Designing a nanobody against an acidic, greasy groove on a Gallaecimonas transcriptional regulator

The target is a transcriptional regulator from Gallaecimonas, or possibly one domain of it. The site poses a mixed chemical problem. At its middle is a small greasy surface built from the target's Val64, Ala68, Ala71, Ala73 and Phe82, with Trp39 to one side. Around it are acidic residues: Asp41, Glu67, Glu72, Asp75 and Asp83. A binder has to fill the greasy part without wasting polar groups, and it has to live with all that negative charge. The target's backbone also offers hydrogen bonds, notably at Ser38, Trp39, Glu72 and Leu74.

The binder is a nanobody, which reaches its target mainly through three loops, CDR1, CDR2 and CDR3. Residues are numbered sequentially along each chain, not by an antibody scheme. Every structure, contact and binding effect described here was computed, and none was measured in a laboratory.

Target sequence: MNQSLQFLDAAVFDEASGSIRLDATFNGWRIPCYFHASWFDESQLLAAQADDLINREQLRMEDVIEEALAAEALDVQGELHFD

Starting nanobody: DVQLVESGGGLVQPGGSLRLSCAASESISSFSILAWYRQGPGEQRELVAVITSGDRTNYADSVKGRFTISRDNAKNMVYLLMSNLRPEDTAVYYCNRFGHRPWGQGTQVTVSS

Computed backbone of the complex, before any changes:
């Protein structure tokens, strides 16, 4: 387990991508993480549903981000995308 | 809803090989991260291998050099080739979209002499 993983900002709906965004801070670096509709078994995410999804799923989202960072699964833009 | 179904497990002797398969019900080409996990007797489920949409891979230290994850987008398949198997690799193996629920039924691998 890495010592320097923090979630300093709340998860939010990201209108540009249509996903829920939860940024991680890992060893001092900000890592954008995006959870797309299909990860939640939805065809589309709407801003109106985002708070409820975040409230129910944030701990699981944090867990999978930690796993992906430990597995060095960042994409070429330095981001994580879950779909 | 996309379903991932694991198969290819079985009984194998130490030092042997198996290839596990994961069949998806829909296209996997858009999934950014696909993974194999395993859960041994009395153990928590653990991440074994990941593959990204760009075909980068990574592995748990315990299997590095022995296991190979791959994907075939045309066939909607993910594979785990396991070589030089050891008794401690005995587990139910799961294919997953990195923590997506529900988990599949998995496929049992038993390494025993």
């Amino acid at each position: 387990m890495n010592q320097s993983l923090q979630f300093l900002d709340a998860a939010v709906f990201d209108e540009a991508s249509g996903s829920i965004r939860l940024d991680a801070t890992f060893n001092g670096w900000r890592i954008p993480c995006y959870f797309h509709a299909s990860w939640f078994d939805e065809s589309q995410l709407l801003a109106a549903q985002a708070d409820d999804l975040i409230n129910r799923e944030q701990l699981r989202m944090e867990d999978v981000i930690e796993e992906a960072l430990a597995a060095e699964a960042l994409d070429v833009q330095g981001e994580l995308h879950f779909d | 809803d996309v379903q991932l179904v694991e198969s290819g497990g079985g009984l194998v002797q130490p030092g042997g090989s198996l290839r596990l398969s994961c069949a998806a019900s829909e296209s996997i080409s858009s999934f950014s991260i696909l993974a194999w996990y395993r859960q041994g007797p009395g153990e928590q489920r653990e991440l074994v291998a990941v593959i990204t949409s760009g075909d980068r891979t990574n592995y748990a230290d315990s299997v590095k050099g022995r296991f190979t994850i791959s994907r075939d987008n045309a066939k909607n398949m993910v594979y785990l080739l396991m070589s030089n198997l050891r008794p401690e690799d005995t587990a139910v193996y799961y294919c997953n979209r990195f923590g997506h629920r529900p988990w599949g039924q998995g496929t049992q691998v038993t390494v025993s002499s």

In the starting model, CDR1 sits by the target's Asp83 and His81, CDR2 lies along Ala71 to Leu74, and CDR3 reaches Trp39, Asp41, Arg60 and the greasy centre. Each mutant below was built on the best design so far and compared with it.

1. The first mutant combined two swaps, I33R in CDR1 and F98L in CDR3. Ile33 had packed against the target's Ala73 and Phe82. Phe98 had covered Val64, Glu67, Ala68 and Phe82, and its backbone had hydrogen-bonded to Trp39. The pair brought a large predicted loss, so the starting design stayed in place. The model gave no reliable placement for either new side chain. Arginine's charge may suit the greasy spot at 33 poorly, but the two effects cannot be separated.

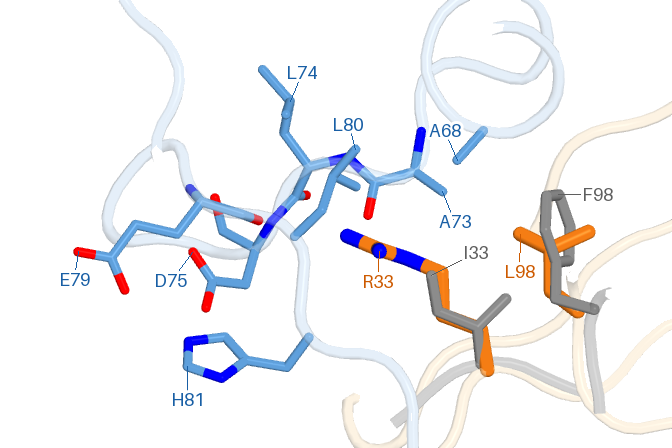
Close-up of I33R and F98L laid onto the earlier design's pose, with old side chains gray, new ones orange and target residues, including Ala68, Ala73 and Leu80, blue. Throughout, dashed lines are the polar contacts of just the one model drawn; some don't hold up in repeat predictions, and the text doesn't count them.

2. Next came I33L with F98D, at the same two positions. The old residues were again Ile33, against the target's Ala73 and Phe82, and Phe98, over the greasy centre. This mutant ranked far lower than the best design so far, and it was dropped. Its new contacts could not be read with confidence. One plausible reason is that Asp98 would put a negative charge beside the target's Glu67 and among greasy neighbours, though the leucine swap came along with it.

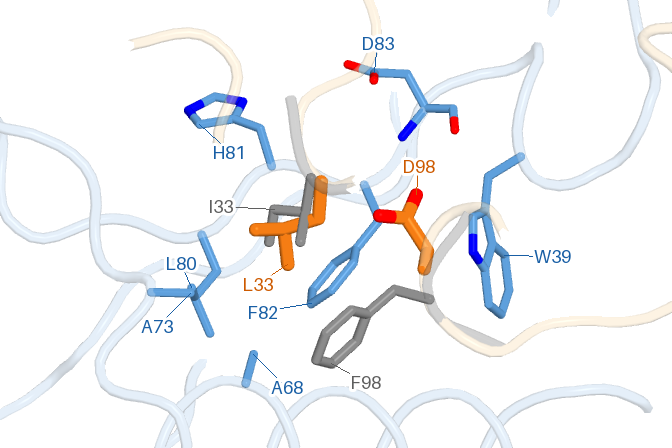
Close-up of I33L and F98D laid onto the earlier design's pose, near the target's Trp39, Ala68, Ala73 and Phe82.

3. The third mutant carried one swap in CDR3, G99L. Gly99 has no side chain, and its contribution was a backbone hydrogen bond to the target's Arg60. The swap was predicted to destabilize the complex severely, and the starting design remained the reference. No dependable position emerged for Leu99. Leucine is much bulkier than glycine, so crowding is a reasonable guess.

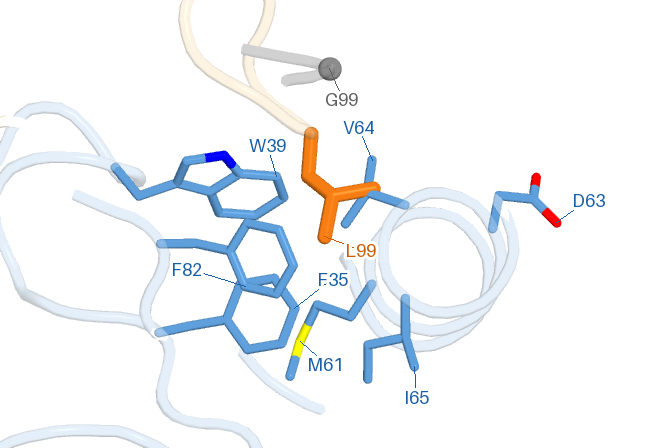
Close-up of G99L laid onto the earlier design's pose, with the target's Trp39, Val64 and Phe82 among the residues drawn.

4. Two swaps followed together: N58F in CDR2 and R101E in CDR3. The side chain of Asn58 had hydrogen-bonded to the backbone of the target's Ala71 and packed against that residue. Arg101 had packed on Arg60 despite their matching positive charges. On paper, Glu101 would turn that repulsion into attraction. Even so, the mutant was predicted to impair binding, and it was not kept. The new contacts were too uncertain to describe. Phenylalanine's side chain cannot make the hydrogen bond that asparagine made, which may have contributed, but nothing here divides the blame.

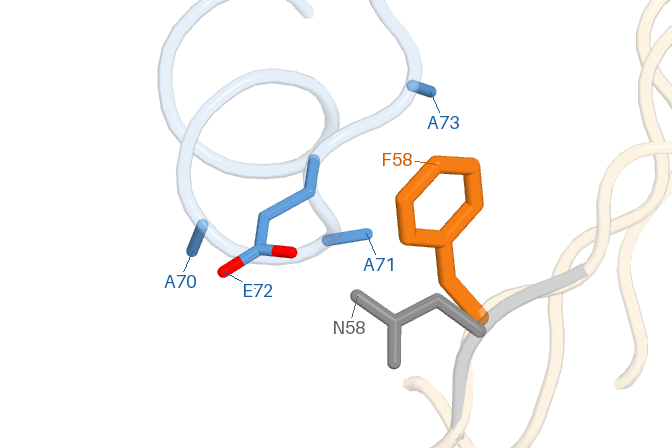
Close-up of N58F laid onto the earlier design's pose, near the target's Ala70, Ala71, Glu72 and Ala73.

5. F98I was then tried alone in CDR3, replacing the aromatic ring over the target's Val64, Glu67, Ala68 and Phe82 with a smaller branched side chain. The predicted effect was about neutral, and the design with Phe98 was retained. Ile98 still packed on Glu67, Ala68 and Phe82, but the contact with Val64 and the backbone hydrogen bond to Trp39 were gone. Neighbouring Arg97 shifted too, giving up its hydrogen bonds to Ser38 and Trp39 and gaining one to the backbone of Asp83. Both side chains are greasy, which probably explains why so little changed overall.

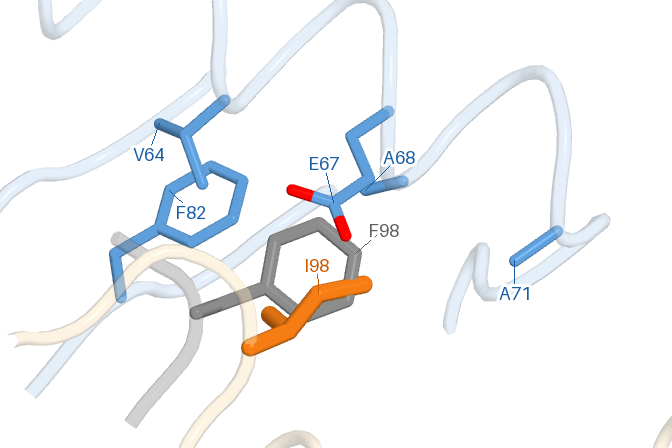
Close-up of F98I, with the target's Val64, Glu67, Ala68, Ala71 and Phe82.

6. This mutant changed CDR1 twice, with F31N and I33D. Phe31 had packed on the target's Asp83, and Ile33 on Ala73 and Phe82. The modelled interface deteriorated badly, and the starting design carried on. Neither new residue had a trustworthy pose. Both swaps replace greasy side chains with polar ones, and Asp33 adds negative charge to an already acidic site. That is a likely reason, though the share of each swap is unknown.

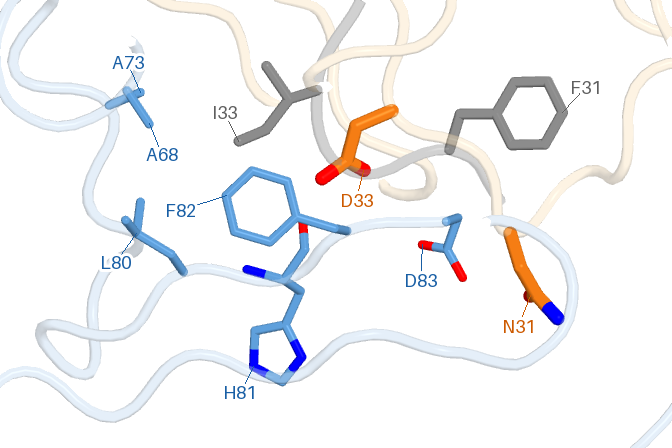
Close-up of F31N and I33D, near the target's Ala73, His81, Phe82 and Asp83.

7. In CDR2, R56H replaced an arginine whose side chain had hydrogen-bonded to the backbone of the target's Glu72 and Leu74. The result was a predicted loss, and Arg56 was kept. Where His56 would sit was unclear. Histidine is shorter and usually carries less positive charge, so it may be less able to hold both partners.

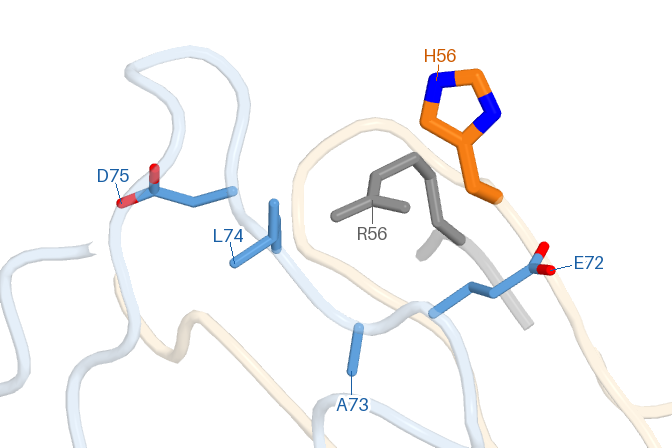
Close-up of R56H, near the target's Glu72, Ala73, Leu74 and Asp75.

8. S32R was a single swap in CDR1. Ser32 had packed on the target's His81 and hydrogen-bonded to Asp83 through both its backbone and its side chain. The mutant was predicted to improve binding, and it became the best design so far. Arg32 kept the packing on His81 and the backbone bond to Asp83, while adding a salt bridge to Asp83 and a hydrogen bond to His36. Opposite charges meeting at Asp83 are the likely source of the gain.

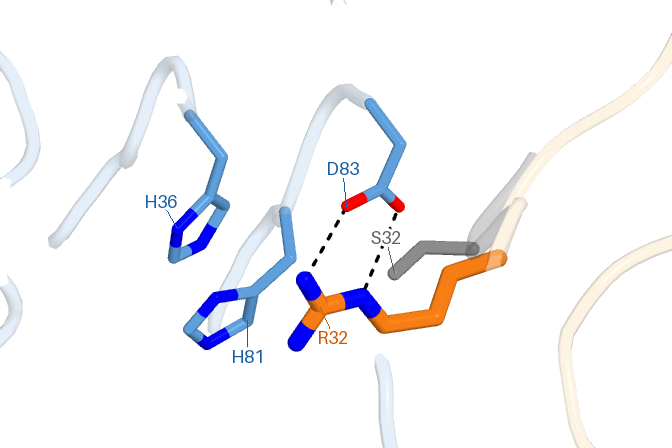
Close-up of S32R, with the target's His36, His81 and Asp83.

9. With Arg32 in place, T52V in CDR2 was paired with F98W in CDR3. Thr52 had packed on the target's Ala73, and Phe98 had covered the greasy centre around Ala68 and Phe82. This pair ranked far lower, and neither swap was carried forward. The model offered no clear contacts for Val52 or Trp98. Tryptophan is larger than phenylalanine and may not fit the space, but this mutant alone cannot show which swap did the harm.

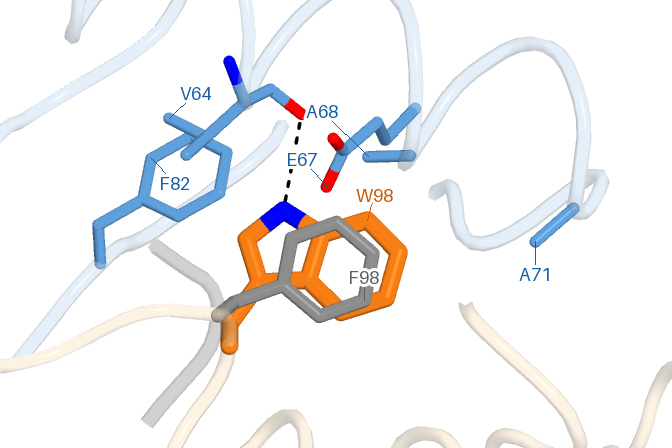
Close-up of F98W, with the target's Val64, Glu67, Ala68, Ala71 and Phe82.

10. The next mutant kept the T52V swap but paired it with F98I. The old residues were the same: Thr52 on the target's Ala73, and Phe98 over the greasy centre. Together they gave a predicted gain, and both entered the best design so far. Val52 still packed on Ala73, and Ile98 on Glu67, Ala68 and Phe82. Arg97 gained a hydrogen bond to the backbone of Asp83. His100 exchanged its contacts with Asp41 for a hydrogen bond to the backbone of Trp39, and Arg101 lost a salt bridge to Glu57. Compared with the previous mutant, only residue 98 differs, so isoleucine is predicted to suit this position better than tryptophan, perhaps because it is smaller. The separate share of Val52 is not known.

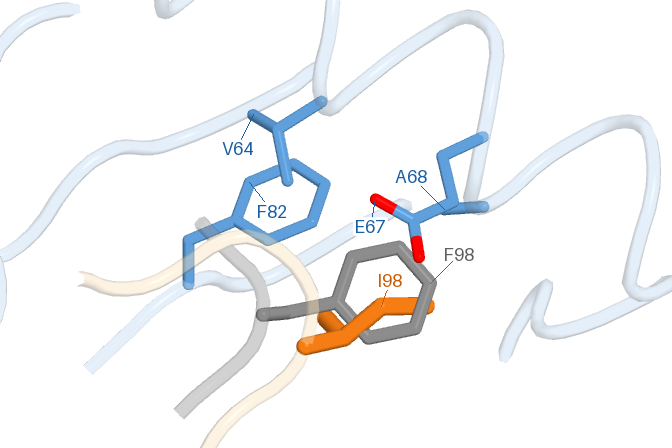
Close-up of F98I, with the target's Val64, Glu67, Ala68 and Phe82.

11. R56E reversed the charge at a CDR2 position. In this design, the side chain of Arg56 had hydrogen-bonded to the backbone of the target's Leu74. The swap was predicted to destabilize the complex by a wide margin, and it was rejected. Glu56 packed on Val76 instead. Asn58 picked up a hydrogen bond to Glu72, but Arg97 lost its salt bridge to Asp41 and His100 its bond to Trp39. A negative side chain near the target's Glu72 and Asp75 is probably unwelcome.

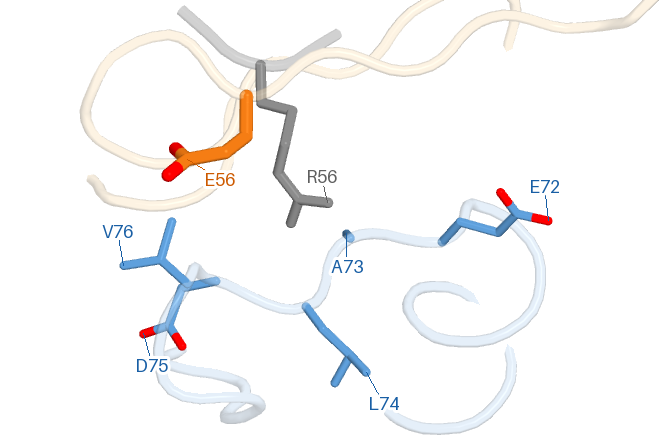
Close-up of R56E, with the target's Glu72, Ala73, Leu74, Asp75 and Val76.

12. I98H put a polar ring in CDR3 where Ile98 had packed on the target's Glu67, Ala68 and Phe82. The predicted loss was large, and Ile98 stayed. No firm pose was available for His98. Histidine is more polar than isoleucine, which may make it a poor match for this largely greasy spot.

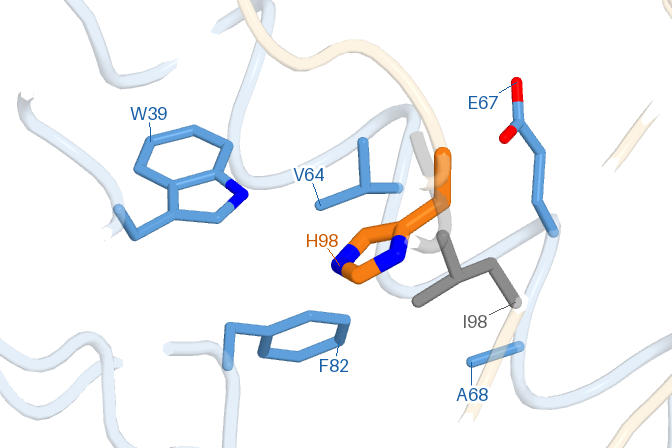
Close-up of I98H, near the target's Trp39, Val64, Glu67, Ala68 and Phe82.

13. V50P altered a CDR2 residue that had only grazed the target's Ala71 and Ala73. It ranked lower than its parent, so Val50 was retained. Curiously, Pro50 packed more fully on both alanines, and Val52 and Arg56 gained contacts with Asp75. On the other side, Arg97 lost its hydrogen bond to the backbone of Ser38 and its salt bridge to Asp41, and His100 lost its bond to Trp39. Those distant losses fit the result, but the contacts do not show how the proline would cause them.

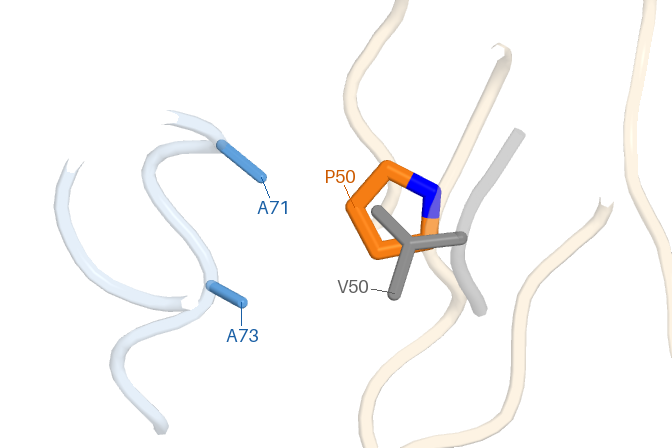
Close-up of V50P, with the target's Ala71 and Ala73.

14. S30K exchanged a small CDR1 residue, which had made only slight contact with the target's Asp83, for a long, positively charged one. The modelled interface improved, and Lys30 was carried forward. Its direct contacts remained slight, now with Ser38 as well as Asp83, while Val52 gained packing on Asp75. General attraction between the lysine and this acidic site may help, but the contacts themselves explain little.

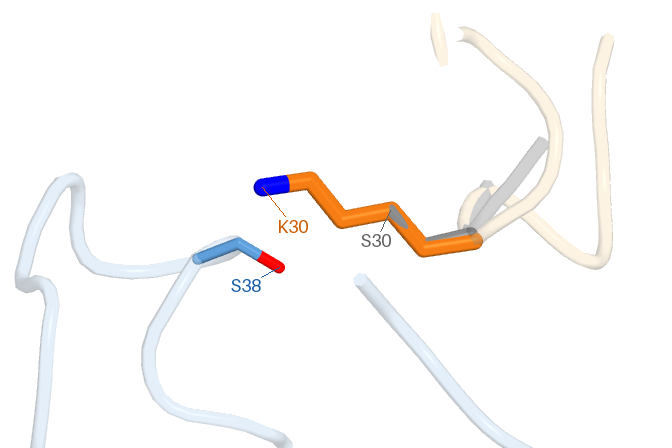
Close-up of S30K, with the target's Ser38.

15. R32S returned CDR1 position 32 to its starting residue. Arg32 had been bonded to the target's His36, packed on His81, and joined to Asp83 by a salt bridge and a backbone hydrogen bond. Binding was predicted to be impaired, and the arginine stayed. Ser32 kept the packing on His81 and two hydrogen bonds to Asp83, but lost His36 and the salt bridge. Losing the paired charge is the likeliest reason.

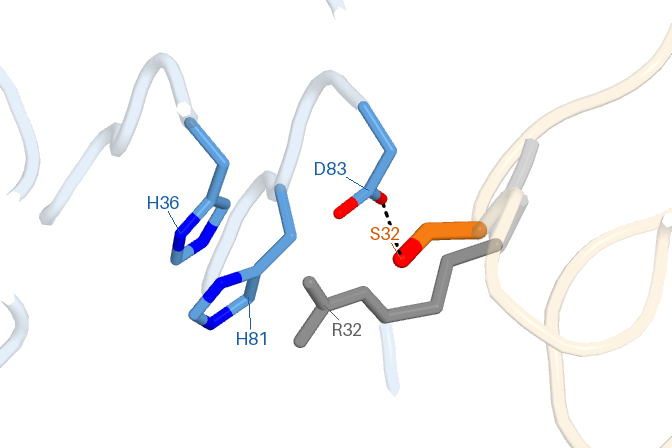
Close-up of R32S, with the target's His36, His81 and Asp83.

16. R56E was tested again, now with Lys30 present. Arg56 was holding the backbone of the target's Glu72 and Leu74 through its side chain. Once more there was a large predicted loss, and the swap was discarded. Glu56 merely brushed Val76. Asn58 gained a hydrogen bond to Glu72, while Arg97 lost its salt bridge to Asp41. The earlier inference still fits: negative charge is a poor match for this acidic stretch.

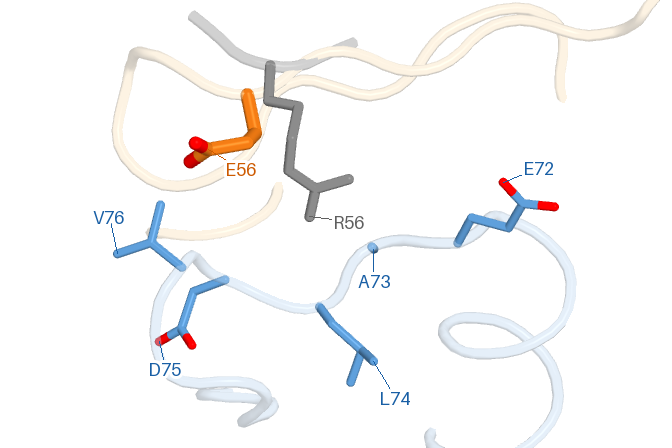
Close-up of R56E in the later design, with the target's Glu72, Ala73, Leu74, Asp75 and Val76.

17. F31N in CDR1 was combined with S53N in CDR2. Phe31 had packed on the target's Asp83, and Ser53 had made a marginal contact with Asp75. The mutant ranked lower, and the best design so far was unchanged. Asn31 made only a faint contact with Asp83, and Asn53 touched Asp75 as lightly as the serine had. The smaller side chain at 31 may account for the weaker packing, though the swaps were not tested apart.

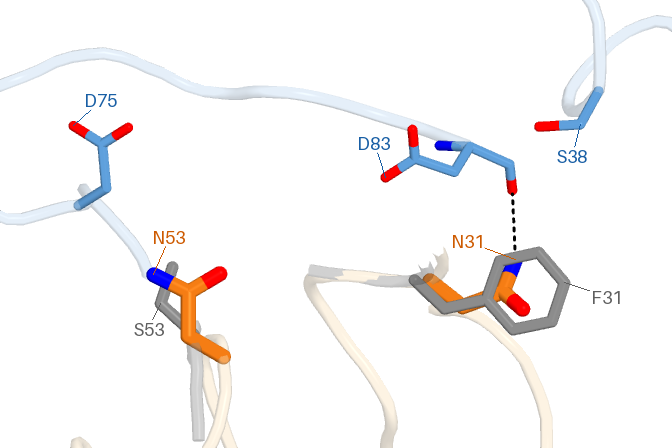
Close-up of F31N and S53N, with the target's Ser38, Asp75 and Asp83.

18. H100W placed a larger aromatic side chain in CDR3. His100 had packed on the target's Trp39 and hydrogen-bonded to its backbone. The swap brought a predicted loss, and the histidine remained. Trp100 packed on both Trp39 and Asp41, but it no longer made that hydrogen bond, and Arg97 lost its salt bridge to Asp41. The extra packing apparently did not repay the lost polar contacts.

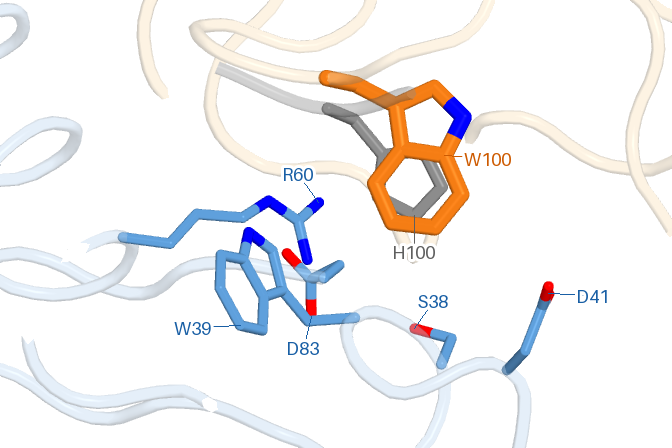
Close-up of H100W, with the target's Ser38, Trp39, Asp41, Arg60 and Asp83.

19. R97Y removed a CDR3 arginine whose side chain had hydrogen-bonded to the backbone of the target's Ser38 and Asp83 and formed a salt bridge with Asp41. The complex was predicted to be strongly destabilized, so Arg97 was kept. Tyr97 made only a glancing contact with Asp83, and two neighbouring hydrogen bonds, Arg32 to His36 and His100 to Trp39, also disappeared. Tyrosine lacks arginine's positive charge, which is the simplest explanation.

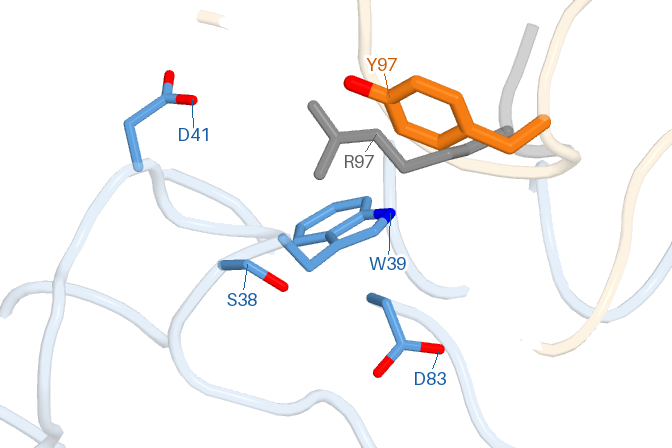
Close-up of R97Y, with the target's Ser38, Trp39, Asp41 and Asp83.

The overall best design is therefore the one that reached mutant 14. It differs from the start by S30K, S32R, T52V and F98I, and it is predicted to bind far better than the start.

Final nanobody: DVQLVESGGGLVQPGGSLRLSCAASESISKFRILAWYRQGPGEQRELVAVIVSGDRTNYADSVKGRFTISRDNAKNMVYLLMSNLRPEDTAVYYCNRIGHRPWGQGTQVTVSS

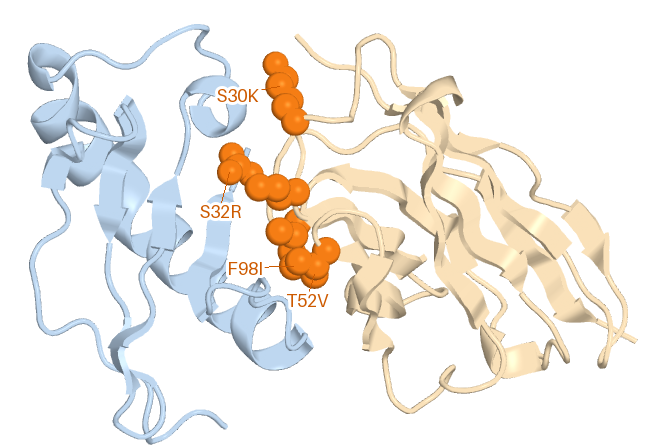
The whole final complex, with the target pale blue, the binder pale orange and the side chains that differ from the start shown as orange spheres.

What this target wants from a binder

The predictions favor positive charge at the acidic rim. Arg32 is the best-supported case: gaining it helped and losing it hurt, in line with its salt bridge to the target's Asp83. Arg56 should stay, since histidine was worse and glutamate far worse in two backgrounds. Arg97, which links Ser38, Asp41 and Asp83, also looks essential, though only tyrosine was tried there. Lys30 helped on its own, for reasons the contacts barely reveal.

The greasy centre favors a side chain of moderate size at position 98. Phenylalanine and isoleucine were about equal in the starting design. Histidine was far worse, and tryptophan was far worse than isoleucine when each accompanied Val52. Aspartate and leucine failed only alongside changes at Ile33, so their own effects are unsettled. Val52 looks favorable, but it was never tested without a change at 98.

Some positions are best left alone. Gly99 did not tolerate leucine, Val50 did better than proline, and His100 did better than tryptophan. Ile33 and Phe31 also look worth keeping, but every change to them came with another swap. The same doubt covers Asn58 and Arg101, which were changed only together.

The main things to avoid are negative charge near Glu72 and Asp75, polar side chains against the greasy centre, and extra bulk in CDR3 that costs hydrogen bonds or salt bridges.